# Substitutions in a nanobody against a Spirochaetaceae arsenate reductase

The nanobody covered a patch of a glutaredoxin-family arsenate reductase from Spirochaetaceae, made up of the glycine-rich end of one helix, a neighbouring pair of strands and the C-terminal helix. All structures and binding outcomes described here came from computation, and none was measured.

Target sequence: MIPQIIGTKKSAAFRRCLRFCKERGITVQERDLYAQPLQPGELDTIAAGCGGMEALIDTDSKSYRQRGFAWMDYDPREELLEDPGLLRQPLVRCDRGVCLDPGEAELKKLLL

Starting nanobody: EVQLVESGGGLVQAGGSLRLSCVASGIILDGLVRAWYRQPPGNERDWVATINIDGTYYADSVKGRFTVSRDNAKNTLYLQMNSLEPEDTATYYCWDFASEIWGQGTLVTVSS

Backbone model:
């Protein structure tokens, strides 16, 4: 299976990950969540691999701050399904596993 | 063909400990992400713990009591369960993220 790099085009981290792969000749499938949203089952599986739904939330994101989530109870699963901007990104998925917002060492271990 | 086989379940008294094993066979790829789930009688399957390339993760209900680990040379995933409570009674399943394959399950019964 070709590795998937998953995120949104506005994310600098997403673009850096794509560039990392291109510079190293690693063939990947780019997935823009606004074009191809995660399905509920996909999100559940990814969350299990990454340490739970709350671990997927980017608490530094504009969406998180604008919604005031630091000051209220919210359902991470429902909010992530509705707003990809809340996702810590990029999400890298391949035949060997998944990693959330990976650094270079994690990318090499997962993809190489 | 990929198979996951759980073992080590049984009857244990509250406060006791049990170690579950999950042996992978027929796997050509070393899966980097594996997890434990459990299904209490008459309930849905719940996530328990995950081991990933960046660490281990636990459901809140088991933090501090359960430890997930792996022995890659034996293709075996472990779940050390300490301070067991009756609500830990469930069939425990091993799960491989990359293949999305489940094991057959091993029953753990915790008596008061």
């Amino acid at each position: 299976m070709i590795p998937q790099i998953i995120g949104t085009k506005k994310s600098a981290a997403f673009r850096r990950c794509l560039r990392f792969c291109k510079e190293r000749g690693i063939t990947v499938q780019e997935r823009d969540l606004y074009a191809q949203p995660l399905q509920p089952g996909e999100l559940d599986t990814i969350a299990a691999g990454c340490g739970g739904m709350e671990a997927l939330i980017d608490t530094d994101s504009k969406s998180y701050r604008q919604r005031g989530f630091a000051w209220m109870d919210y359902d991470p699963r429902e909010e992530l399904l509705e707003d990809p901007g809340l996702l810590r990104q990029p999400l890298v998925r391949c035949d060997r596993g998944v990693c959330l917002d990976p650094g270079e060492a994690e990318l090499k271990k997962l993809l190489l | 063909e990929v198979q996951l086989v759980e073992s080590g379940g049984g009857l244990v008294q509250a406060g006791g400990s049990l170690r579950l094993s999950c042996v992978a066979s027929g796997i050509i790829l070393d899966g980097l992400v594996r997890a434990w789930y459990r299904q209490p009688p008459g309930n849905e399957r719940d996530w328990v713990a995950t081991i990933n390339i960046d660490g281990t993760y636990y459901a809140d209900s088991v933090k501090g009591r359960f430890t997930v680990s792996r022995d890659n040379a034996k293709n075996t995933l472990y779940l050390q369960m300490n301070s067991l409570e009756p609500e830990d009674t469930a069939t425990y399943y091993c799960w491989d993220f990359a293949s999305e394959i489940w094991g057959q399950g091993t029953l753990v019964t915790v008596s008061s």

Numbering is sequential along each chain and follows no antibody scheme. At the start, CDR2 and the framework lay over target A48 to G51, with CDR2 also reaching target C99, E106 and K109. CDR1 met target R96 and L110, while CDR3 covered target T45, R93, G97 and V98. Every substitution was in the binder, and each mutant was compared with its parent, the best design up to that point.

## N52->R and F97->L

N52->R with F97->L gave much lower predicted affinity. No reliable pose emerged. In the parent, N52 in CDR2 hydrogen-bonded to the backbone of target G49 and V98, and F97 in CDR3 rested against target T45, G49, R93, G97 and V98. Arginine may have been too long, or leucine a poor substitute for a flat ring.

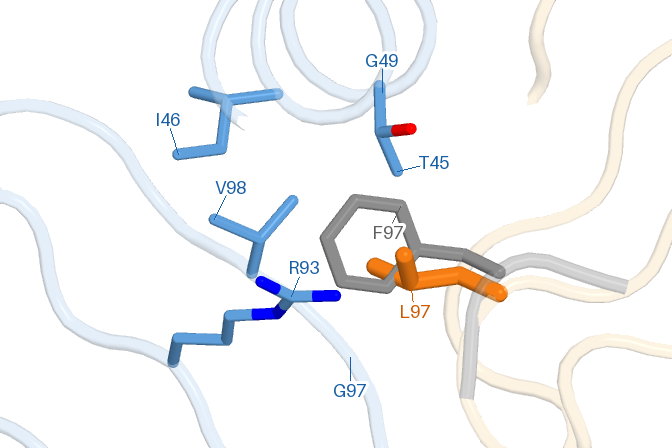
F97->L overlaid on the parent's pose, with the old side chain gray, the new one orange and target residues, including T45, R93 and V98, blue. Each close-up shows one of several predicted models, with close polar atoms joined by dashes; the description keeps to bonds found in a majority of the models.

## N52->M and F97->L

Predicted affinity was also far lower with N52->M and F97->L, and the complex could not be modelled with confidence. Methionine cannot reproduce the hydrogen bonds of an asparagine amide, but the shared leucine left its own effect unresolved.

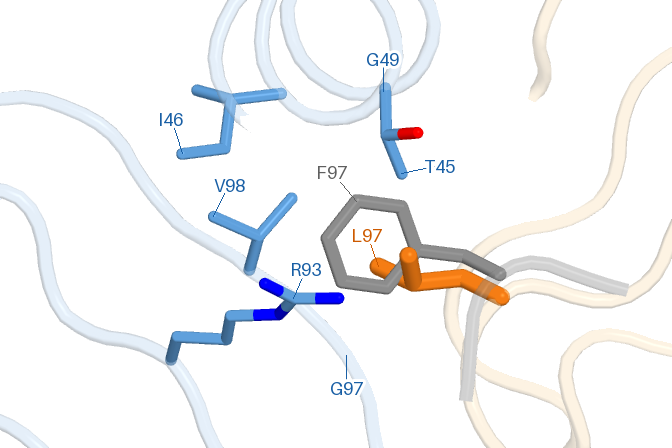
F97->L on the parent's pose, beside target T45, G49 and R93.

## V33->P and I53->E

Combining V33->P and I53->E lowered predicted affinity sharply. The pose became uncertain. V33 in CDR1 had touched target G49 and G97, and I53 in CDR2 had lain against target C99, E106 and K109. Proline may have distorted CDR1, and glutamate may have been repelled by target E106.

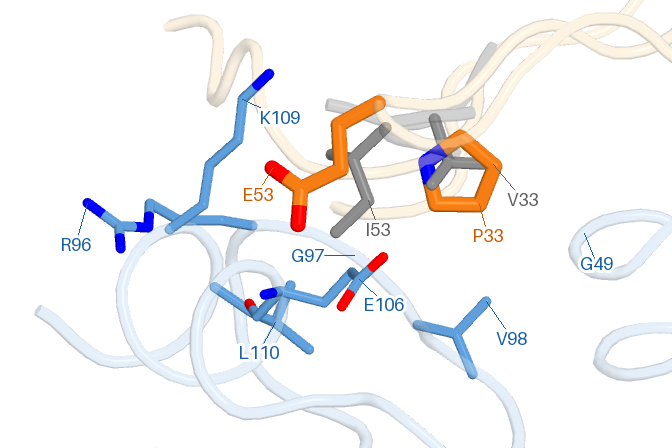
V33->P and I53->E on the parent's pose, with target G49, G97, E106 and K109.

## D54->A and F97->L

The mutant carrying D54->A and F97->L had much lower predicted affinity. It lacked a dependable pose. Since D54 in CDR2 had only grazed target C99, losing the well-packed ring seemed the likelier cause.

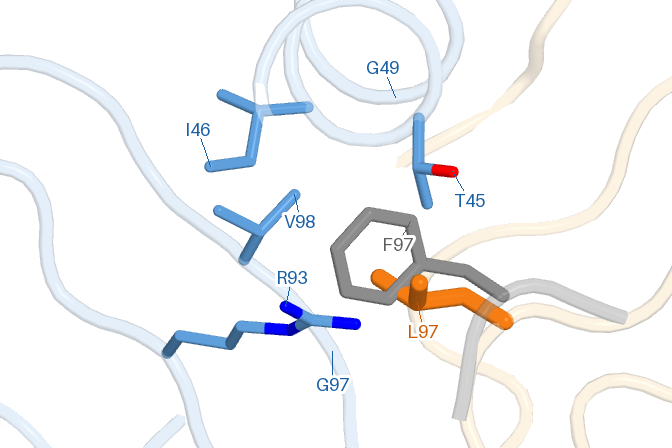
F97->L overlaid on the parent's pose near target G49, G97 and V98.

## L29->P and I53->V

With L29->P and I53->V, predicted affinity was higher, and this mutant became the parent. Position 29 in CDR1 made no lasting contact either way, and the shorter V53 still met target C99, E106 and K109. Binder D54 gained contact with target E106, and binder F97 with target R96. Proline may have stiffened CDR1, but the contacts offered no clear explanation.

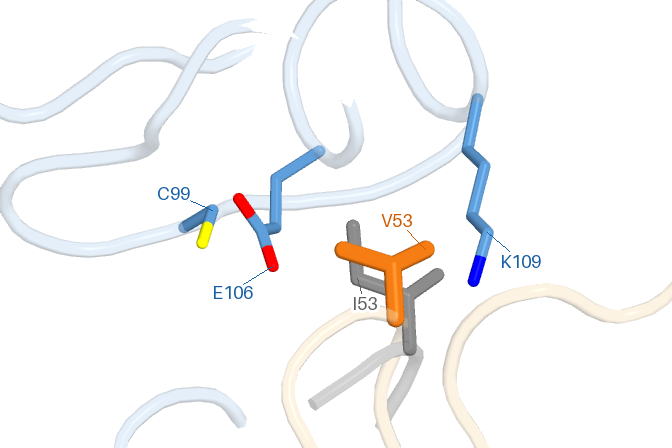
I53->V next to target C99, E106 and K109.

## D30->N and F97->L

D30->N together with F97->L left predicted affinity far lower. No trustworthy pose was found. D30 in CDR1 had formed a salt bridge with target R96, which neutral asparagine cannot make, and the aromatic ring was removed at the same time.

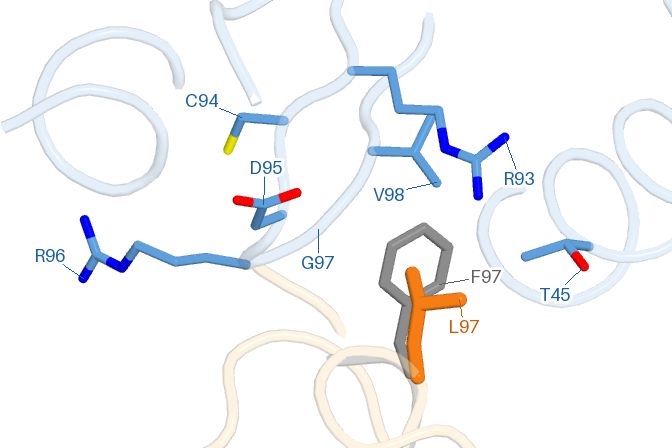
F97->L on the parent's pose, with target T45, R93, R96 and V98.

## V33->T and D54->K

Predicted affinity was much higher after V33->T and D54->K, and both were carried forward. Where V33 had touched only target G97, T33 met target G49 and V98 and hydrogen-bonded to the V98 backbone, a bond that binder N52 lost. Threonine offers valine's shape with an added hydroxyl.

K54 kept the aspartate's contacts with target C99 and E106 and added hydrogen bonds to the backbone of target L100 and D101. A positive charge plausibly suited this acidic spot, despite target R88 nearby. Binder L32 also gained target K109. Neither substitution could be credited alone.

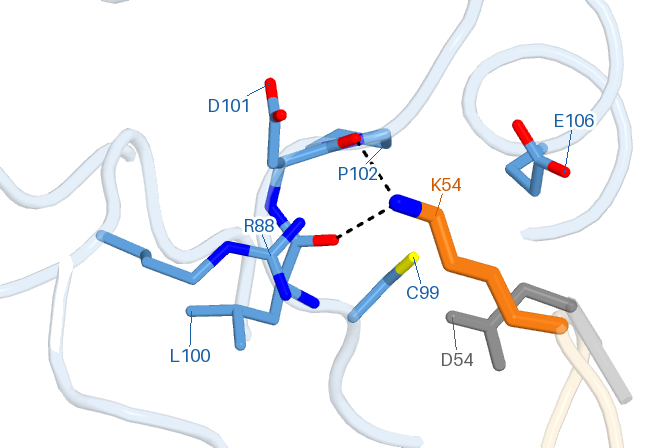
D54->K among target R88, L100, D101 and E106.

## D30->E and L32->V

D30->E and L32->V brought much lower predicted affinity. E30 formed a salt bridge with target K109, whereas D30 had by then only brushed target R96. Beside it in CDR1, V32 still touched target R96 but lost leucine's backbone hydrogen bond to it and the contacts with target K109 and L110. Valine was probably too short to reach that helix.

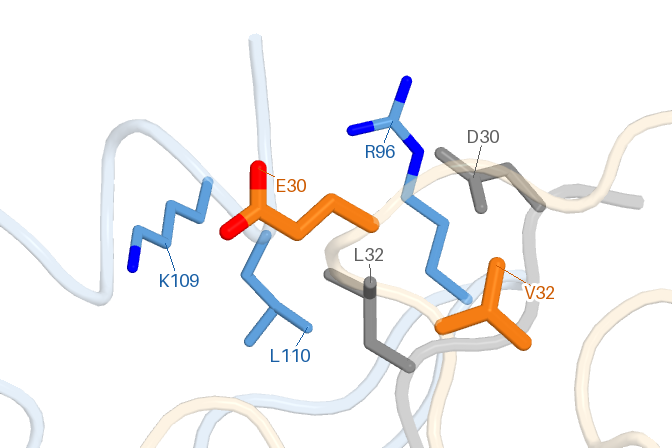
L32->V and D30->E with target R96, K109 and L110.

## V53->Q and K54->I

For V53->Q with K54->I, predicted affinity fell far below the parent's. Of valine's contacts with target C99, E106, K109 and L110, Q53 kept only K109. I54 still met target C99 and E106 but made neither of lysine's hydrogen bonds. Binder T33 also traded its backbone partner from target V98 to R96. Swapping the nonpolar and polar characters of these neighbours apparently loosened the fit.

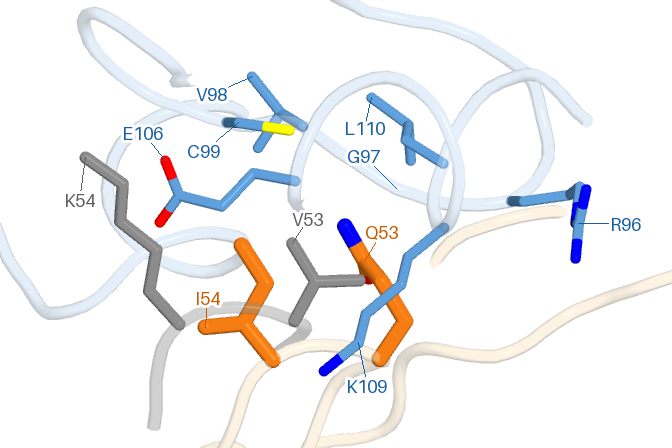
K54->I and V53->Q near target C99, E106, K109 and L110.

## L32->R and F97->I

Much lower predicted affinity followed L32->R and F97->I. R32 retained only a contact with target R96, losing the backbone bond and target K109 and L110; a positive charge probably fitted poorly among basic residues. I97 met target T45 and V98 but no longer G49, R93 or G97, suggesting that a branched chain covered this surface less well than a ring.

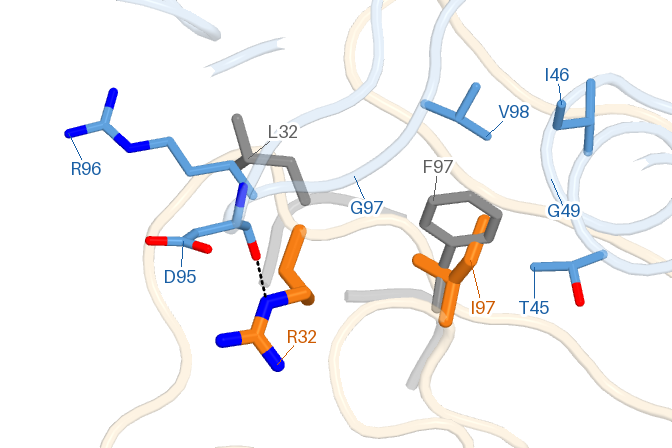
F97->I and L32->R with target T45, R96, G97 and V98.

## T33->I and F97->H

T33->I paired with F97->H made predicted affinity far lower. The binder could not be placed reliably. Isoleucine lacks the hydroxyl that probably bonded to the target V98 backbone, and histidine's ring is smaller and more polar than phenylalanine's. Either could have mattered.

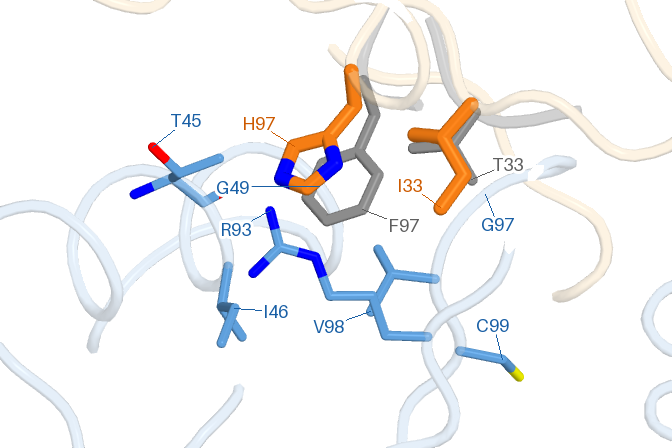
F97->H and T33->I on the parent's pose, beside target G49, G97 and V98.

## K54->G and F97->Y

With K54->G and F97->Y, predicted affinity was much lower. G54 scarcely reached target C99 and E106, and lysine's hydrogen bonds were gone. Y97 kept target T45, G97 and V98, lost G49, and hydrogen-bonded to R93 instead of packing against it. The lost lysine could account for the drop, so tyrosine's own effect stayed unclear.

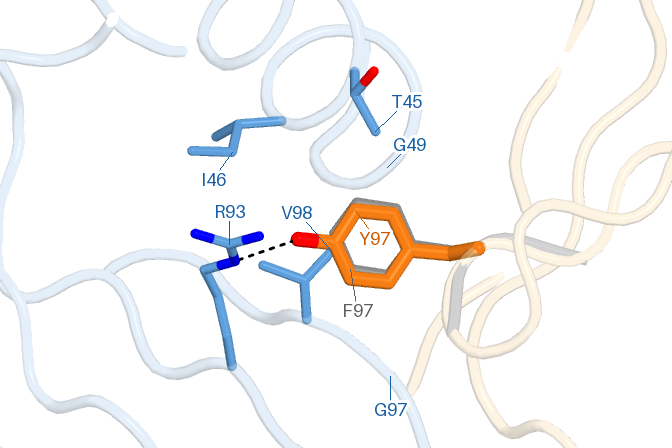
F97->Y among target T45, G49, R93 and V98.

## P29->I and N52->L

P29->I and N52->L yielded far lower predicted affinity. No convincing pose remained. P29 had only skimmed target D95, whereas N52 had hydrogen-bonded to the target G49 backbone. Leucine may have left that backbone without a polar partner, though CDR1 could also have changed shape.

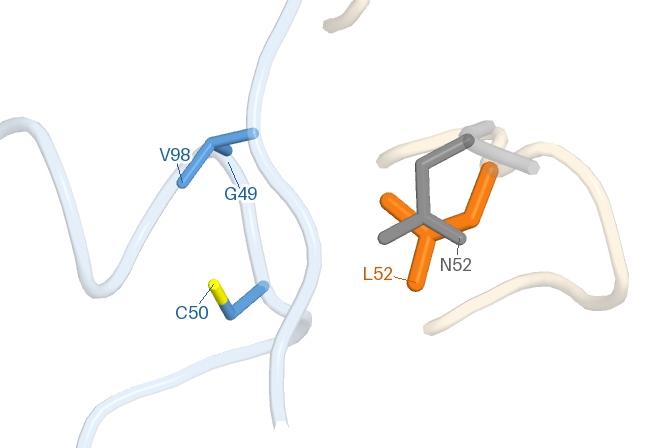
N52->L on the parent's pose, near target G49, C50 and V98.

## N52->D and Y57->V

Predicted affinity was lower for N52->D with Y57->V. Aspartate, which lacks the amide hydrogen donor, lost the bond to target G49 and only brushed target V98. V57 in CDR2 lost tyrosine's contact with target G51, and framework W47 lost target A48 and G52. New hydrogen bonds from binder Y37 to target A48 and binder E100 to target T45 apparently did not compensate.

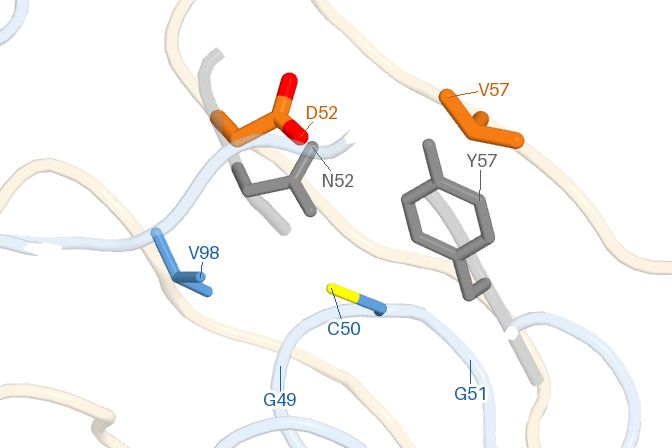
N52->D and Y57->V beside target G49, C50, G51 and V98.

## T33->H and F97->L

The T33->H and F97->L mutant showed much lower predicted affinity. Its pose was unresolved. Histidine may have crowded the space that threonine occupied between target G49 and V98, while leucine again replaced the ring.

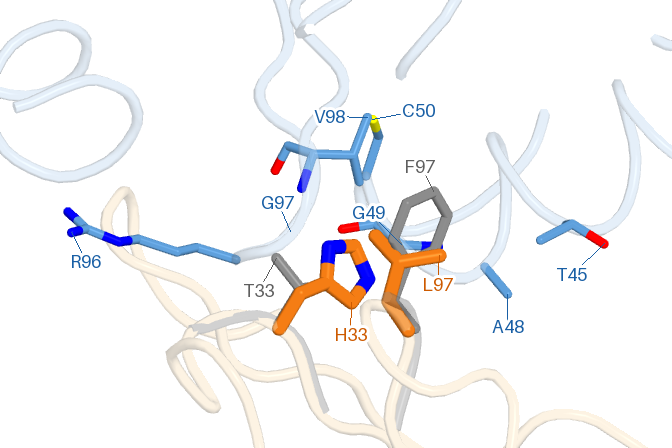
F97->L and T33->H on the parent's pose, with target T45, G49, G97 and V98.

## Y57->F and S99->R

Y57->F and S99->R gave higher predicted affinity, making this the new parent. F57 lay on target G51 as tyrosine had, so that contact needed no hydroxyl. R99 in CDR3 just reached target D95, where serine had made no steady contact. Binder K54 lost its bond to target L100 but moved away from target R88 and formed a salt bridge with target E106. Better charge pairing may have helped, although neither substitution was tested alone.

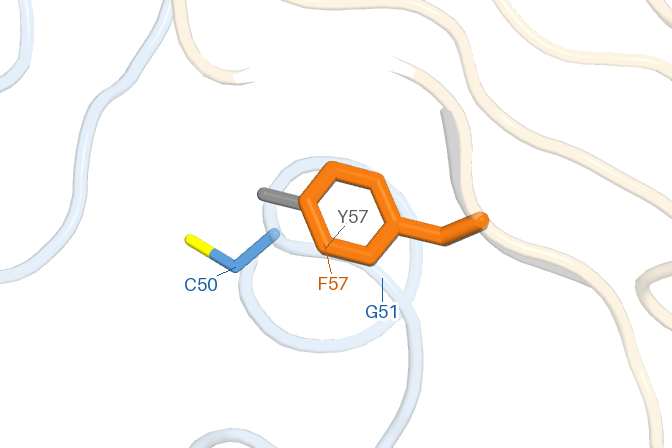
Y57->F next to target C50 and G51.

## F57->L and F97->L

After F57->L and F97->L, predicted affinity was far lower. No credible pose was obtained. The two rings had covered target G51 and the patch around target G49 and G97. Glycines expose flat backbone, which rings probably cover better than leucine does.

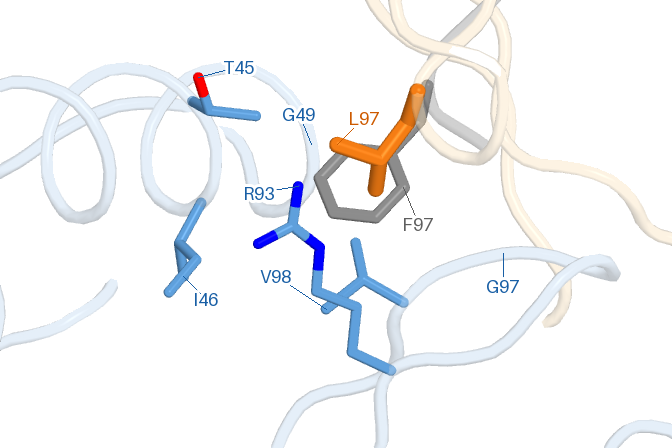
F97->L on the parent's pose, near target T45, G49, G97 and V98.

## What the predictions favored at this site

The best design carried L29->P, V33->T, I53->V, D54->K, Y57->F and S99->R. Its predicted affinity was much higher than the starting nanobody's, and its interface was modelled with confidence.

Final nanobody: EVQLVESGGGLVQAGGSLRLSCVASGIIPDGLTRAWYRQPPGNERDWVATINVKGTFYADSVKGRFTVSRDNAKNTLYLQMNSLEPEDTATYYCWDFAREIWGQGTLVTVSS

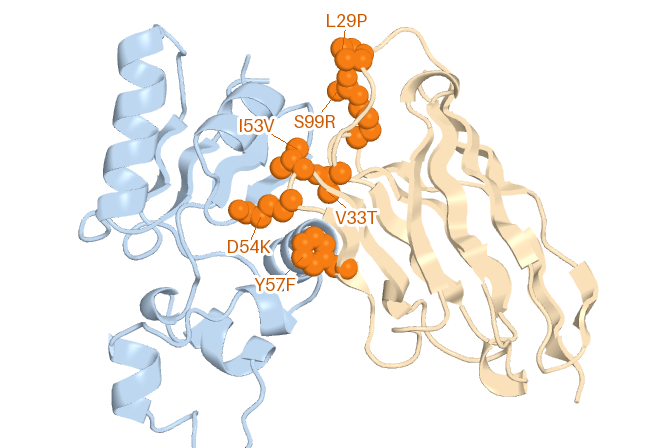
The final complex, with the target pale blue, the binder pale orange and side chains that differ from the start as orange spheres.

Because substitutions came in pairs, preferences at single positions remained inferences. The predictions favored aromatic cover for the glycine-rich surface, with binder F97 over target G49 and G97 and binder F57 on target G51. They favored compact polar residues facing exposed backbone: binder T33 at target V98, binder N52 at target G49, and the unchanged binder T50 at target A48.

Against the C-terminal helix, the preferred binder residues were nonpolar L32 and V53, with positively charged K54 reaching target D101 and E106. Binder W47 and W95 near target A48, and the salt bridge from binder E100 to target R93, also supported the modelled interface but were never varied.

The predictions argued against replacing binder F97, especially with leucine, or N52, since every such mutant had lower predicted affinity. They also disfavored shortening or charging position 32, placing proline or bulkier residues at 33, putting long polar side chains at 53, and giving up the lysine at 54.